# Designing a minibinder for the ribonuclease P protein

The target is the ribonuclease P protein component from *Microlunatus*.

Target sequence: MLPARLRMRASAEFRATISTGRRIRRSTLMLYVAEPSDAEHSSAAGPRIGLIVGRNVGNAVQRNRVKRRLRHGVARLLEEEPTQARIVIRAFPSAAAGSDRVIEDLSSAWHAGLNEKKRIRP

Starting binder: SARLRAIMALAAYLRRRYGDDKKAHIKEIKRVGRAKGMSPYEVDDYVFVVMMFAFPDANGDFEDNQ

This is the structural model for those sequences.
């Protein structure tokens, strides 16, 4: 499960990540990936992971299921591909379909977003 | 960044012009995005991001607090 210390909490942190980060779109989710600030980088605080699973995804049961899948997937990916990035995962309504597509989309987007180091960011 | 500054400027402008009328905000953001040549997916992201800055107290709609 994703440790609580790595979970993004402040809305300002969400907004900064979403507004400045690289955007990787998949059918069930969008991934936003931003680098930590110099202060955050030097603190060695680890990655920050935020989830946005809004009411457009479904009822409370459906939303909690999607969040659980995303948290489990992120925990696994962090073990395989350690990072200090700030990452927000925004679920689309299609994420509620009950398929493994959410996990596949997360893994695919994560790989693409964290390995896109060949380009100069804005 | 230039993107962040543009987003903040639009959000501030819309709050001055439309106050708390979220529907008016969304309609105008879509118009601006389309005028800039954004695809439908880009417009959806644009609305999402600008509204986060225009209405920061409404974070319950986009954040489930972990």
């Amino acid at each position: 499960m994703l440790p609580a210390r790595l979970r993004m909490r402040a809305s300002a942190e969400f907004r900064a990540t979403i507004s400045t980060g690289r955007r990787i779109r998949r059918s069930t989710l969008m991934l936003y990936v931003a680098e930590p600030s110099d202060a955050e980088h030097s603190s060695a605080a680890g990655p920050r992971i935020g989830l946005i699973v809004g009411r457009n995804v479904g009822n409370a049961v459906q939303r909690n299921r999607v969040k659980r899948r995303l948290r489990h997937g992120v925990a696994r990916l962090l073990e395989e591909e350690p990072t200090q990035a700030r990452i927000v995962i925004r679920a689309f309504p299609s994420a509620a379909a009950g398929s493994d597509r959410v996990i596949e989309d997360l893994s695919s987007a994560w790989h693409a977003g964290l390995n896109e180091k060949k380009r100069i960011r804005p | 960044s230039a993107r962040l500054r543009a987003i903040m400027a639009l959000a501030a402008y819309l709050r001055r012009r439309y106050g708390d009328d979220k529907k008016a905000h969304i309609k105008e953001i879509k118009r601006v995005g389309r005028a800039k040549g954004m695809s439908p997916y880009e417009v959806d992201d644009y609305v999402f991001v600008v509204m986060m800055f225009a209405f920061p107290d409404a974070n319950g709609d986009f954040e489930d607090n972990q």

All structures and binding effects described here are computed, not measured.

## The third helix and the target's strands

What happens when the binder takes the swaps Asp45Tyr, Phe53Asp and Pro56Gln?

Result: The variant is predicted to bind much more weakly, with no reliable placement on the target. In the starting binder, Asp45 forms a salt bridge with the target's Arg23 and a hydrogen bond with its Tyr32, while Phe53 rests against its Arg15 and Ser19. Pro56 only grazes the target, so lost charge at 45 or packing at 53 is the likelier cause.

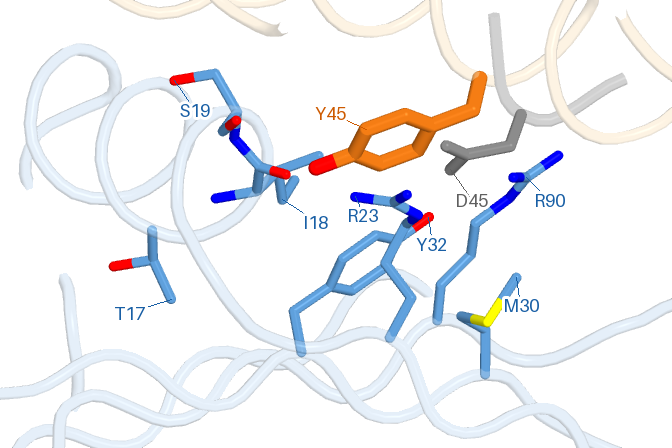
Asp45Tyr near target Arg23 and Tyr32, with the old side chain gray, the new one orange and target residues blue. Only one of the repeated predictions is pictured each time, with dashes for its possible hydrogen bonds; the description keeps to bonds found in a majority of the models.

How do Asp45Gln and Glu63Asp compare with the start?

Result: They underperform badly in silico, and the pose is uncertain. Glutamine can hydrogen-bond but lacks the charge to pair with target Arg23. Since the binder's Glu63, in its tail loop, makes little contact, suspicion falls on position 45.

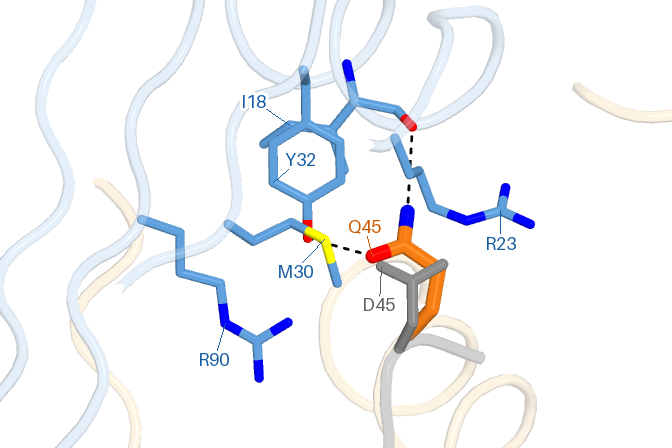
Asp45Gln near target Arg23, Met30 and Tyr32.

What about Asp44Ser, Asp45Leu and Gln66Glu?

Result: Predicted binding is far weaker, without a dependable pose. The binder gives up the neighboring acids that pair with target Arg90 and Arg23, and an added charge at its tip apparently cannot compensate. The starting design remains the current lead.

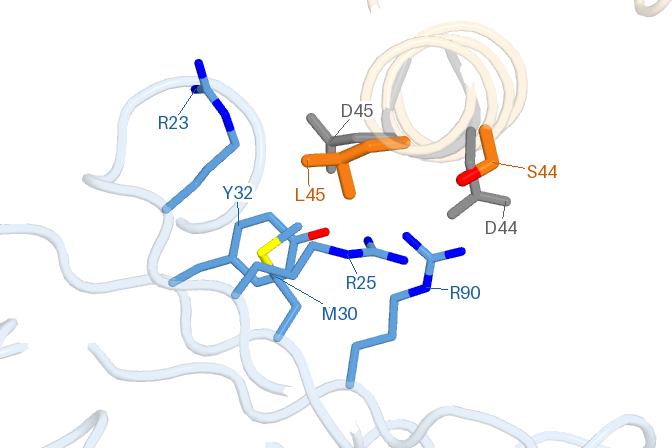
Asp44Ser and Asp45Leu near target Arg23, Arg25 and Arg90.

What do Phe48Asn, Pro56Tyr and Asp61Glu do together?

Result: This variant also falls far behind in silico and has no trustworthy pose. The binder's Phe48 lies against target Ile18, Ile52 and Arg90, a largely greasy patch that small, polar asparagine probably covers poorly. Lengthening the binder's Asp61 might also disturb its salt bridge with target Arg55.

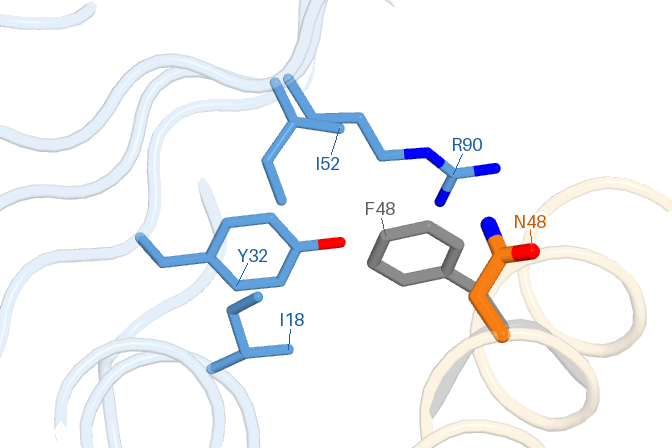
Phe48Asn near target Ile18, Ile52 and Arg90.

## The first helix and the tail

Do Leu4Phe and Tyr41Ser make a difference?

Result: Predicted binding is about the same, so neither is kept. In the binder's first helix, position 4 trades contact with target Thr20 for Ser19. In its third, Ser41 touches target Arg25 as tyrosine did, and the tail's bridge to target Arg55 disappears. Both positions seem fairly tolerant.

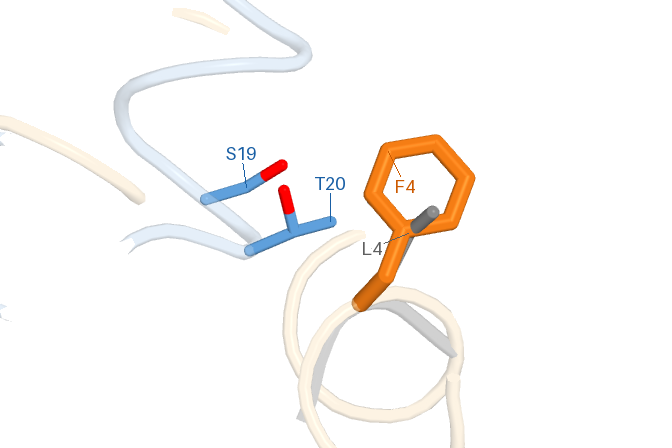
Leu4Phe beside target Ser19 and Thr20.

How does the tail respond to Phe62Tyr and Asn65Asp?

Result: The variant is predicted to bind more tightly and becomes the current lead. The binder's Phe62 lay on target Phe14 and Ile52; tyrosine keeps Phe14 and reaches Met8, Arg9, Gly50 and Leu51 instead of Ile52. The binder's Asp65 forms a new salt bridge with target Arg71, and its Asp64 pairs with target Arg9, although the Arg55 bridge is lost. Broader packing and acids on a basic surface could both contribute.

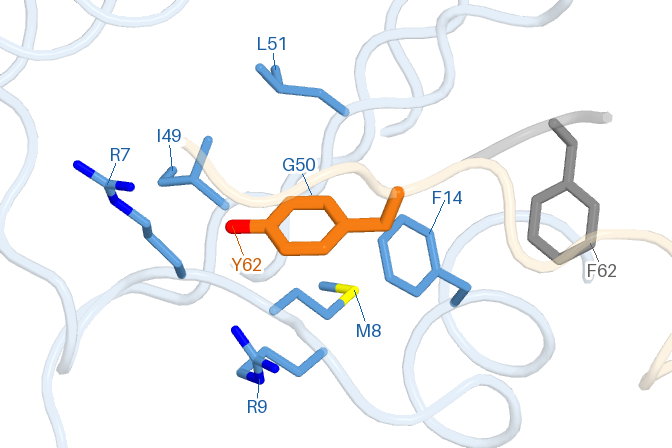
Phe62Tyr among target Met8, Arg9, Phe14 and Leu51.

What follows from Ile7Ala, Tyr62Phe and Asp64His?

Result: The variant ties with the current lead in silico and is set aside. The binder's Ala7 loses touch with target Ser19, its Phe62 returns to target Phe14 and Ile52, and its His64 hydrogen-bonds to the backbone of target Arg9 in place of a salt bridge. Tyrosine's wider reach therefore seems dispensable, at least in this combination.

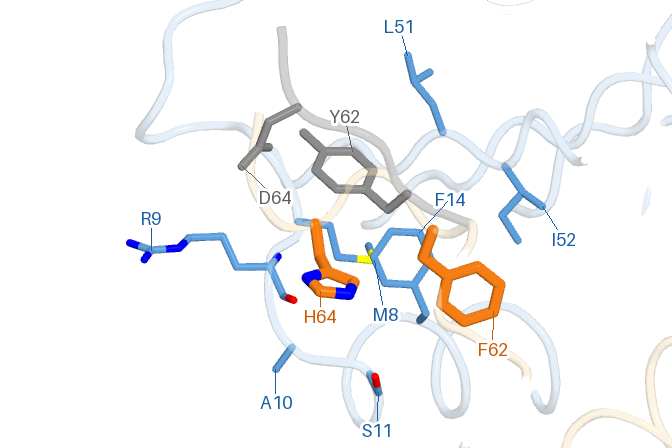
Tyr62Phe and Asp64His near target Arg9, Phe14 and Ile52.

And Asp44Leu with Tyr62Met?

Result: Binding is predicted to weaken. In the current lead, Asp44 bridges to target Arg25 and Arg90, whereas leucine merely brushes Arg90, which pairs with the binder's Asp45 instead. Met62 still covers target Phe14 and Ile52, but the tail's bridge to Arg9 goes. The cost may come from the missing charge, the missing ring or both.

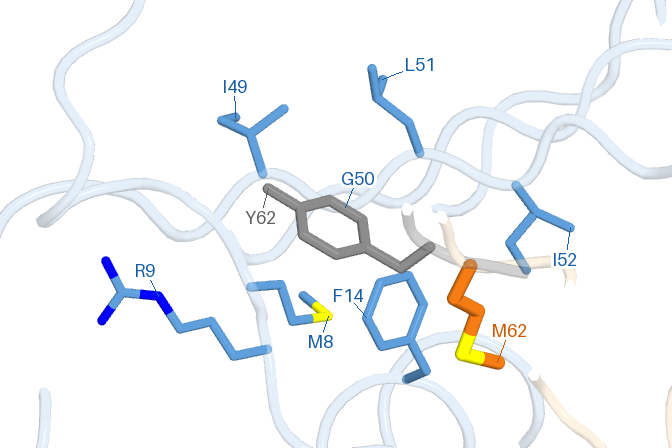
Tyr62Met near target Phe14, Leu51 and Ile52.

## The middle of the third helix

How does the current lead fare with Arg3Gln, Phe48Ile and Asp64Met?

Result: It is predicted to bind much more weakly, and its position becomes unclear. The binder's Arg3 had hydrogen-bonded to the backbone of target Ser19, though close to the like-charged Arg23. The other swaps remove a salt bridge to target Arg9 and the ring at 48, which branched isoleucine may replace poorly despite being hydrophobic.

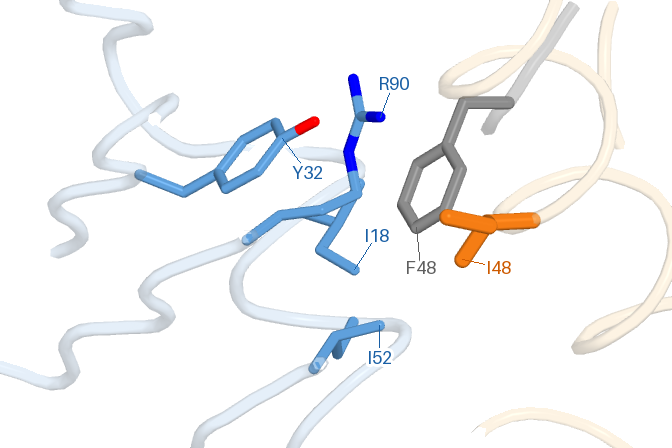
Phe48Ile near target Ile18, Tyr32, Ile52 and Arg90.

What if Phe48Ile comes with Phe53Leu and Asp65Ser?

Result: The variant underperforms heavily in silico, with no credible complex. Two of the binder's rings give way to smaller side chains, plausibly thinning the packing around target Ile18 and Arg15. The acid facing target Arg71 goes too.

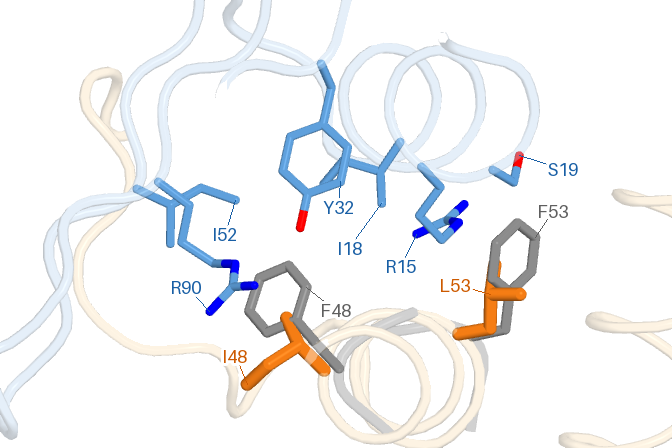
Phe48Ile and Phe53Leu near target Arg15, Ile18 and Ile52.

What is the effect of Phe48Leu, Val49Phe and Asp65Gln?

Result: Much weaker binding is predicted, and no pose is convincing. The binder's Val49 sits against target Ile18 and Ser19, where a ring might be crowded. That remains a guess, because the ring at 48 and the charge at 65 leave at the same time.

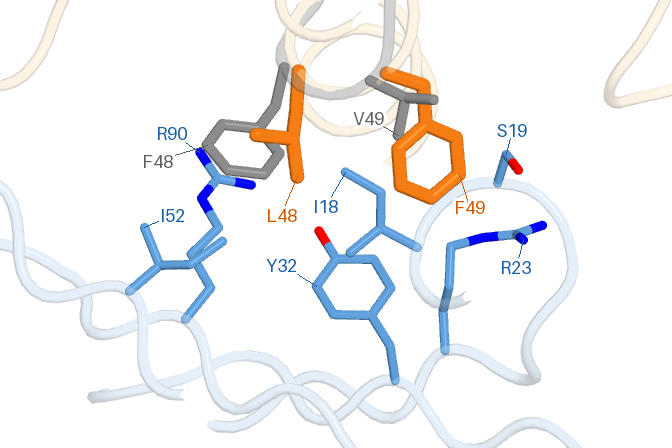
Phe48Leu and Val49Phe near target Ile18, Ser19 and Ile52.

Where do Asp45Trp and Tyr62Phe leave the design?

Result: They leave it far behind in silico, with its placement unresolved. Tyr62Phe was tolerated in an earlier combination, which points to tryptophan. It cannot reproduce Asp45's salt bridge to target Arg23 and may be too bulky beside target Met30 and Tyr32.

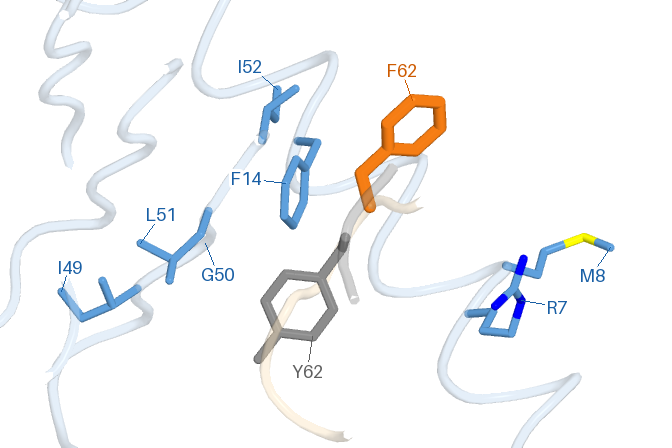
Tyr62Phe near target Met8, Phe14 and Ile52.

What about Ser1Ala with Phe48Leu?

Result: This pair is predicted to bind far more weakly, again without a reliable pose. The binder's Ser1 has no steady contact with the target, so the smaller side chain at 48 is the likely cause.

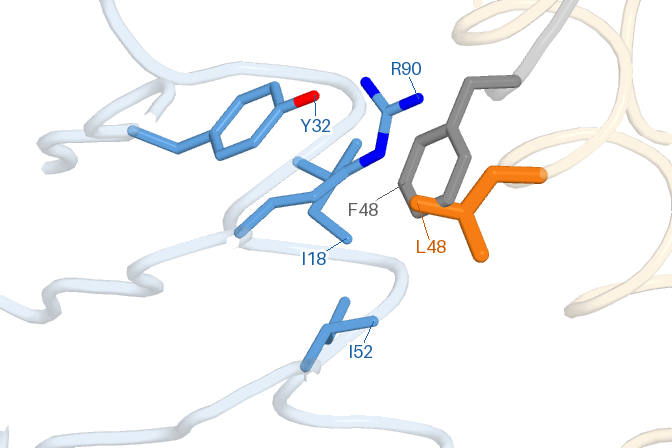
Phe48Leu near target Ile18, Ile52 and Arg90.

And if Phe48Leu is paired with Ile7Ala?

Result: The variant underperforms the current lead in silico, though less severely. The binder shifts, and its Leu48 keeps target Ile52 and Arg90 but loses Ile18. Its first helix loses contacts with target Ser19, and the acids of its third helix rearrange. Leucine again looks a poorer fit, but the contacts do not explain the milder penalty.

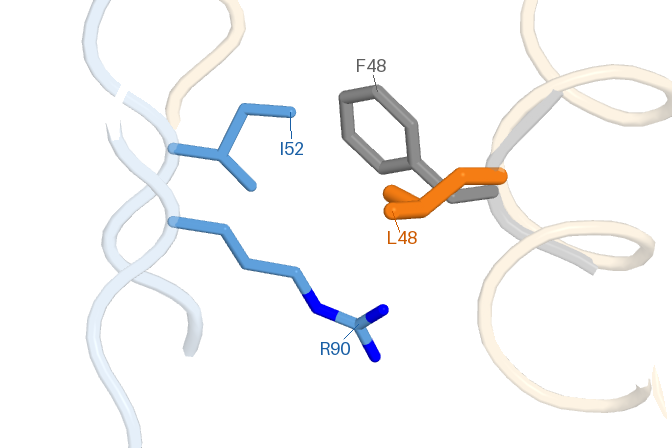
Phe48Leu beside target Ile52 and Arg90.

How do Asp44Tyr, Asp45Leu and Asp65Asn perform?

Result: Predicted binding drops sharply, and the complex is poorly defined. The swaps neutralize the binder's partners for target Arg23, Arg25, Arg71 and Arg90, which reinforces the inference that this surface needs negative charge.

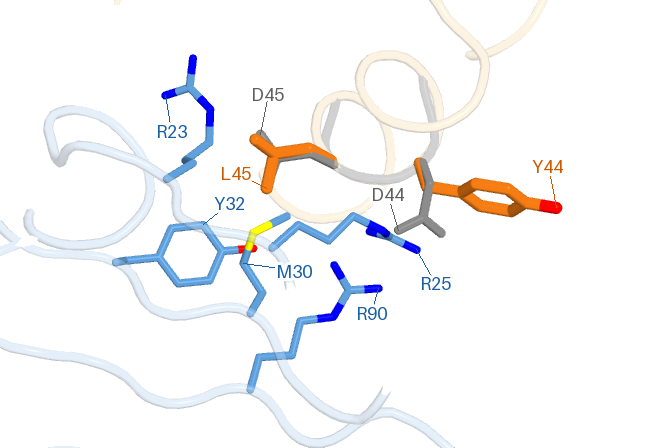
Asp44Tyr and Asp45Leu near target Arg23, Arg25 and Arg90.

## The ends of the third helix and their surroundings

What do Met52Phe and Phe53His change?

Result: The variant outperforms the current lead in silico and takes its place. The binder's Met52 touched target Arg15 and Ile18; phenylalanine keeps these and adds Phe14 and Ile52, probably filling the hydrophobic patch better. The binder's His53 stays against target Arg15 and now hydrogen-bonds to Ser19. Their separate contributions are unknown.

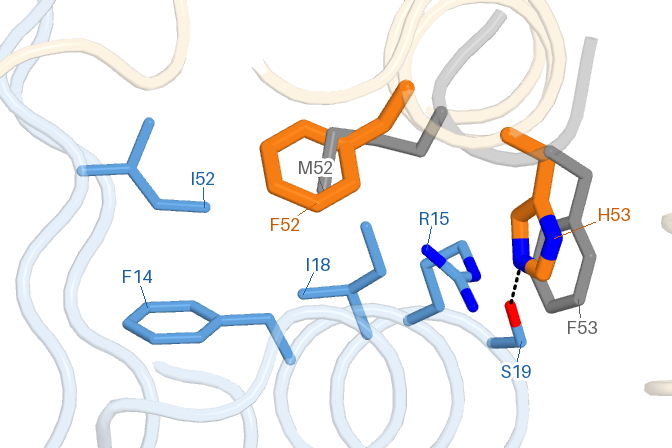
Met52Phe and Phe53His among target Phe14, Arg15, Ile18, Ser19 and Ile52.

What comes of Leu4Arg, His25Met and Tyr41Asp?

Result: Tighter binding is predicted, and all three swaps enter the current lead. The binder's Asp41 adds a salt bridge to target Arg25, which tyrosine only leaned on. Its long Arg4 spans target Ala16, Ser19 and Thr20, where leucine by now touched only Ala16. Its Met25 makes no steady contact. As the pose shifts, the binder's His53 loses its hydrogen bond and takes over contact with target Ile18 from Phe48. The new charge pair and wider packing are both plausible causes.

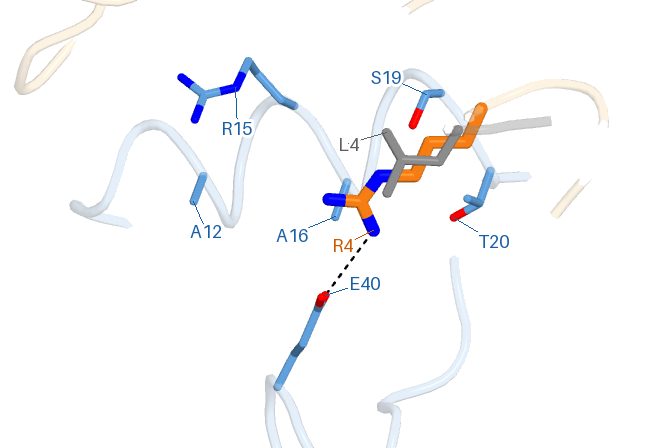
Leu4Arg near target Ala16, Ser19 and Thr20.

How does the design respond to His53Asp and Gln66Tyr?

Result: It is predicted to bind more weakly, so both swaps are dropped. The binder's Asp53 gains a salt bridge to target Arg15 but leaves Ile18. Its Tyr66 lies against target Arg7 and hydrogen-bonds to Arg71, giving up a backbone hydrogen bond to Arg63, and the pose moves. The contacts offer no clear explanation, though position 53 may prefer a ring.

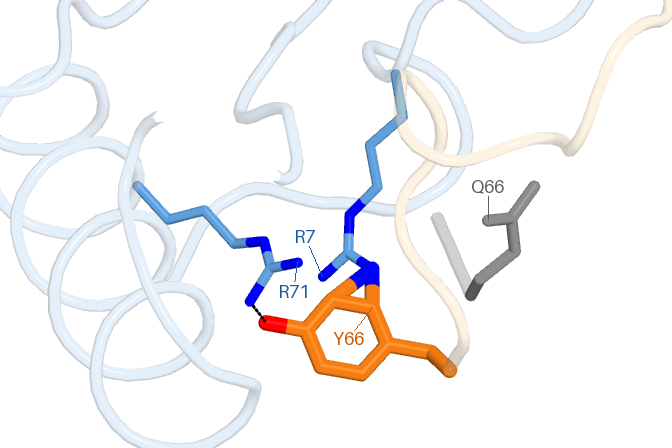
Gln66Tyr beside target Arg7 and Arg71.

## The whole interface

The best design carries Leu4Arg, His25Met, Tyr41Asp, Met52Phe, Phe53His, Phe62Tyr and Asn65Asp. It is predicted to bind much more tightly than the start, with a well-defined interface.

Final binder: SARRRAIMALAAYLRRRYGDDKKAMIKEIKRVGRAKGMSPDEVDDYVFVVMFHAFPDANGDYEDDQ

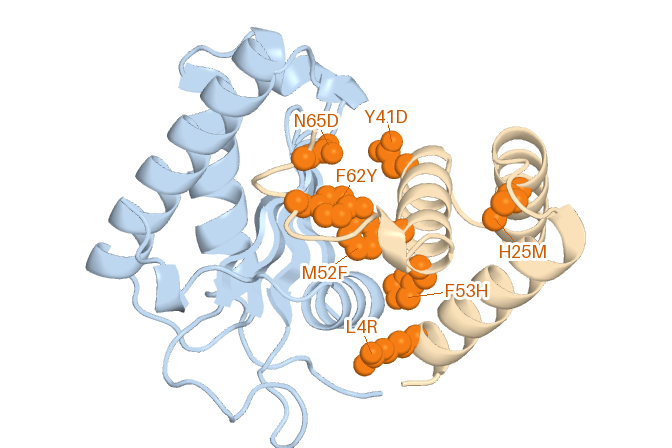
The final complex, with the target pale blue, the binder pale orange and side chains that differ from the start as orange spheres.

The predictions favor a binder whose third helix offers both acids and rings. Aspartates at 41, 44 and 45 meet the target's Arg23, Arg25 and Arg90. Phenylalanines at 48 and 52 together cover its Phe14, Ile18 and Ile52, supported by a compact Val49 and a ring at 53 against its Arg15.

Around this core, the computed complexes favor a long side chain at binder position 4, an aromatic residue at 62 and an acidic tail. The tail's pairings vary: in the final design, Glu63 bridges to target Arg7 and Arg71, while Asp65 has no steady contact.

Above all, the predictions argue against neutralizing binder positions 44 and 45 or shrinking Phe48. Every variant that does so underperforms in silico, although each also carries other swaps. An extra salt bridge is no guarantee either, since both variants with aspartate at 53 are predicted to bind more weakly.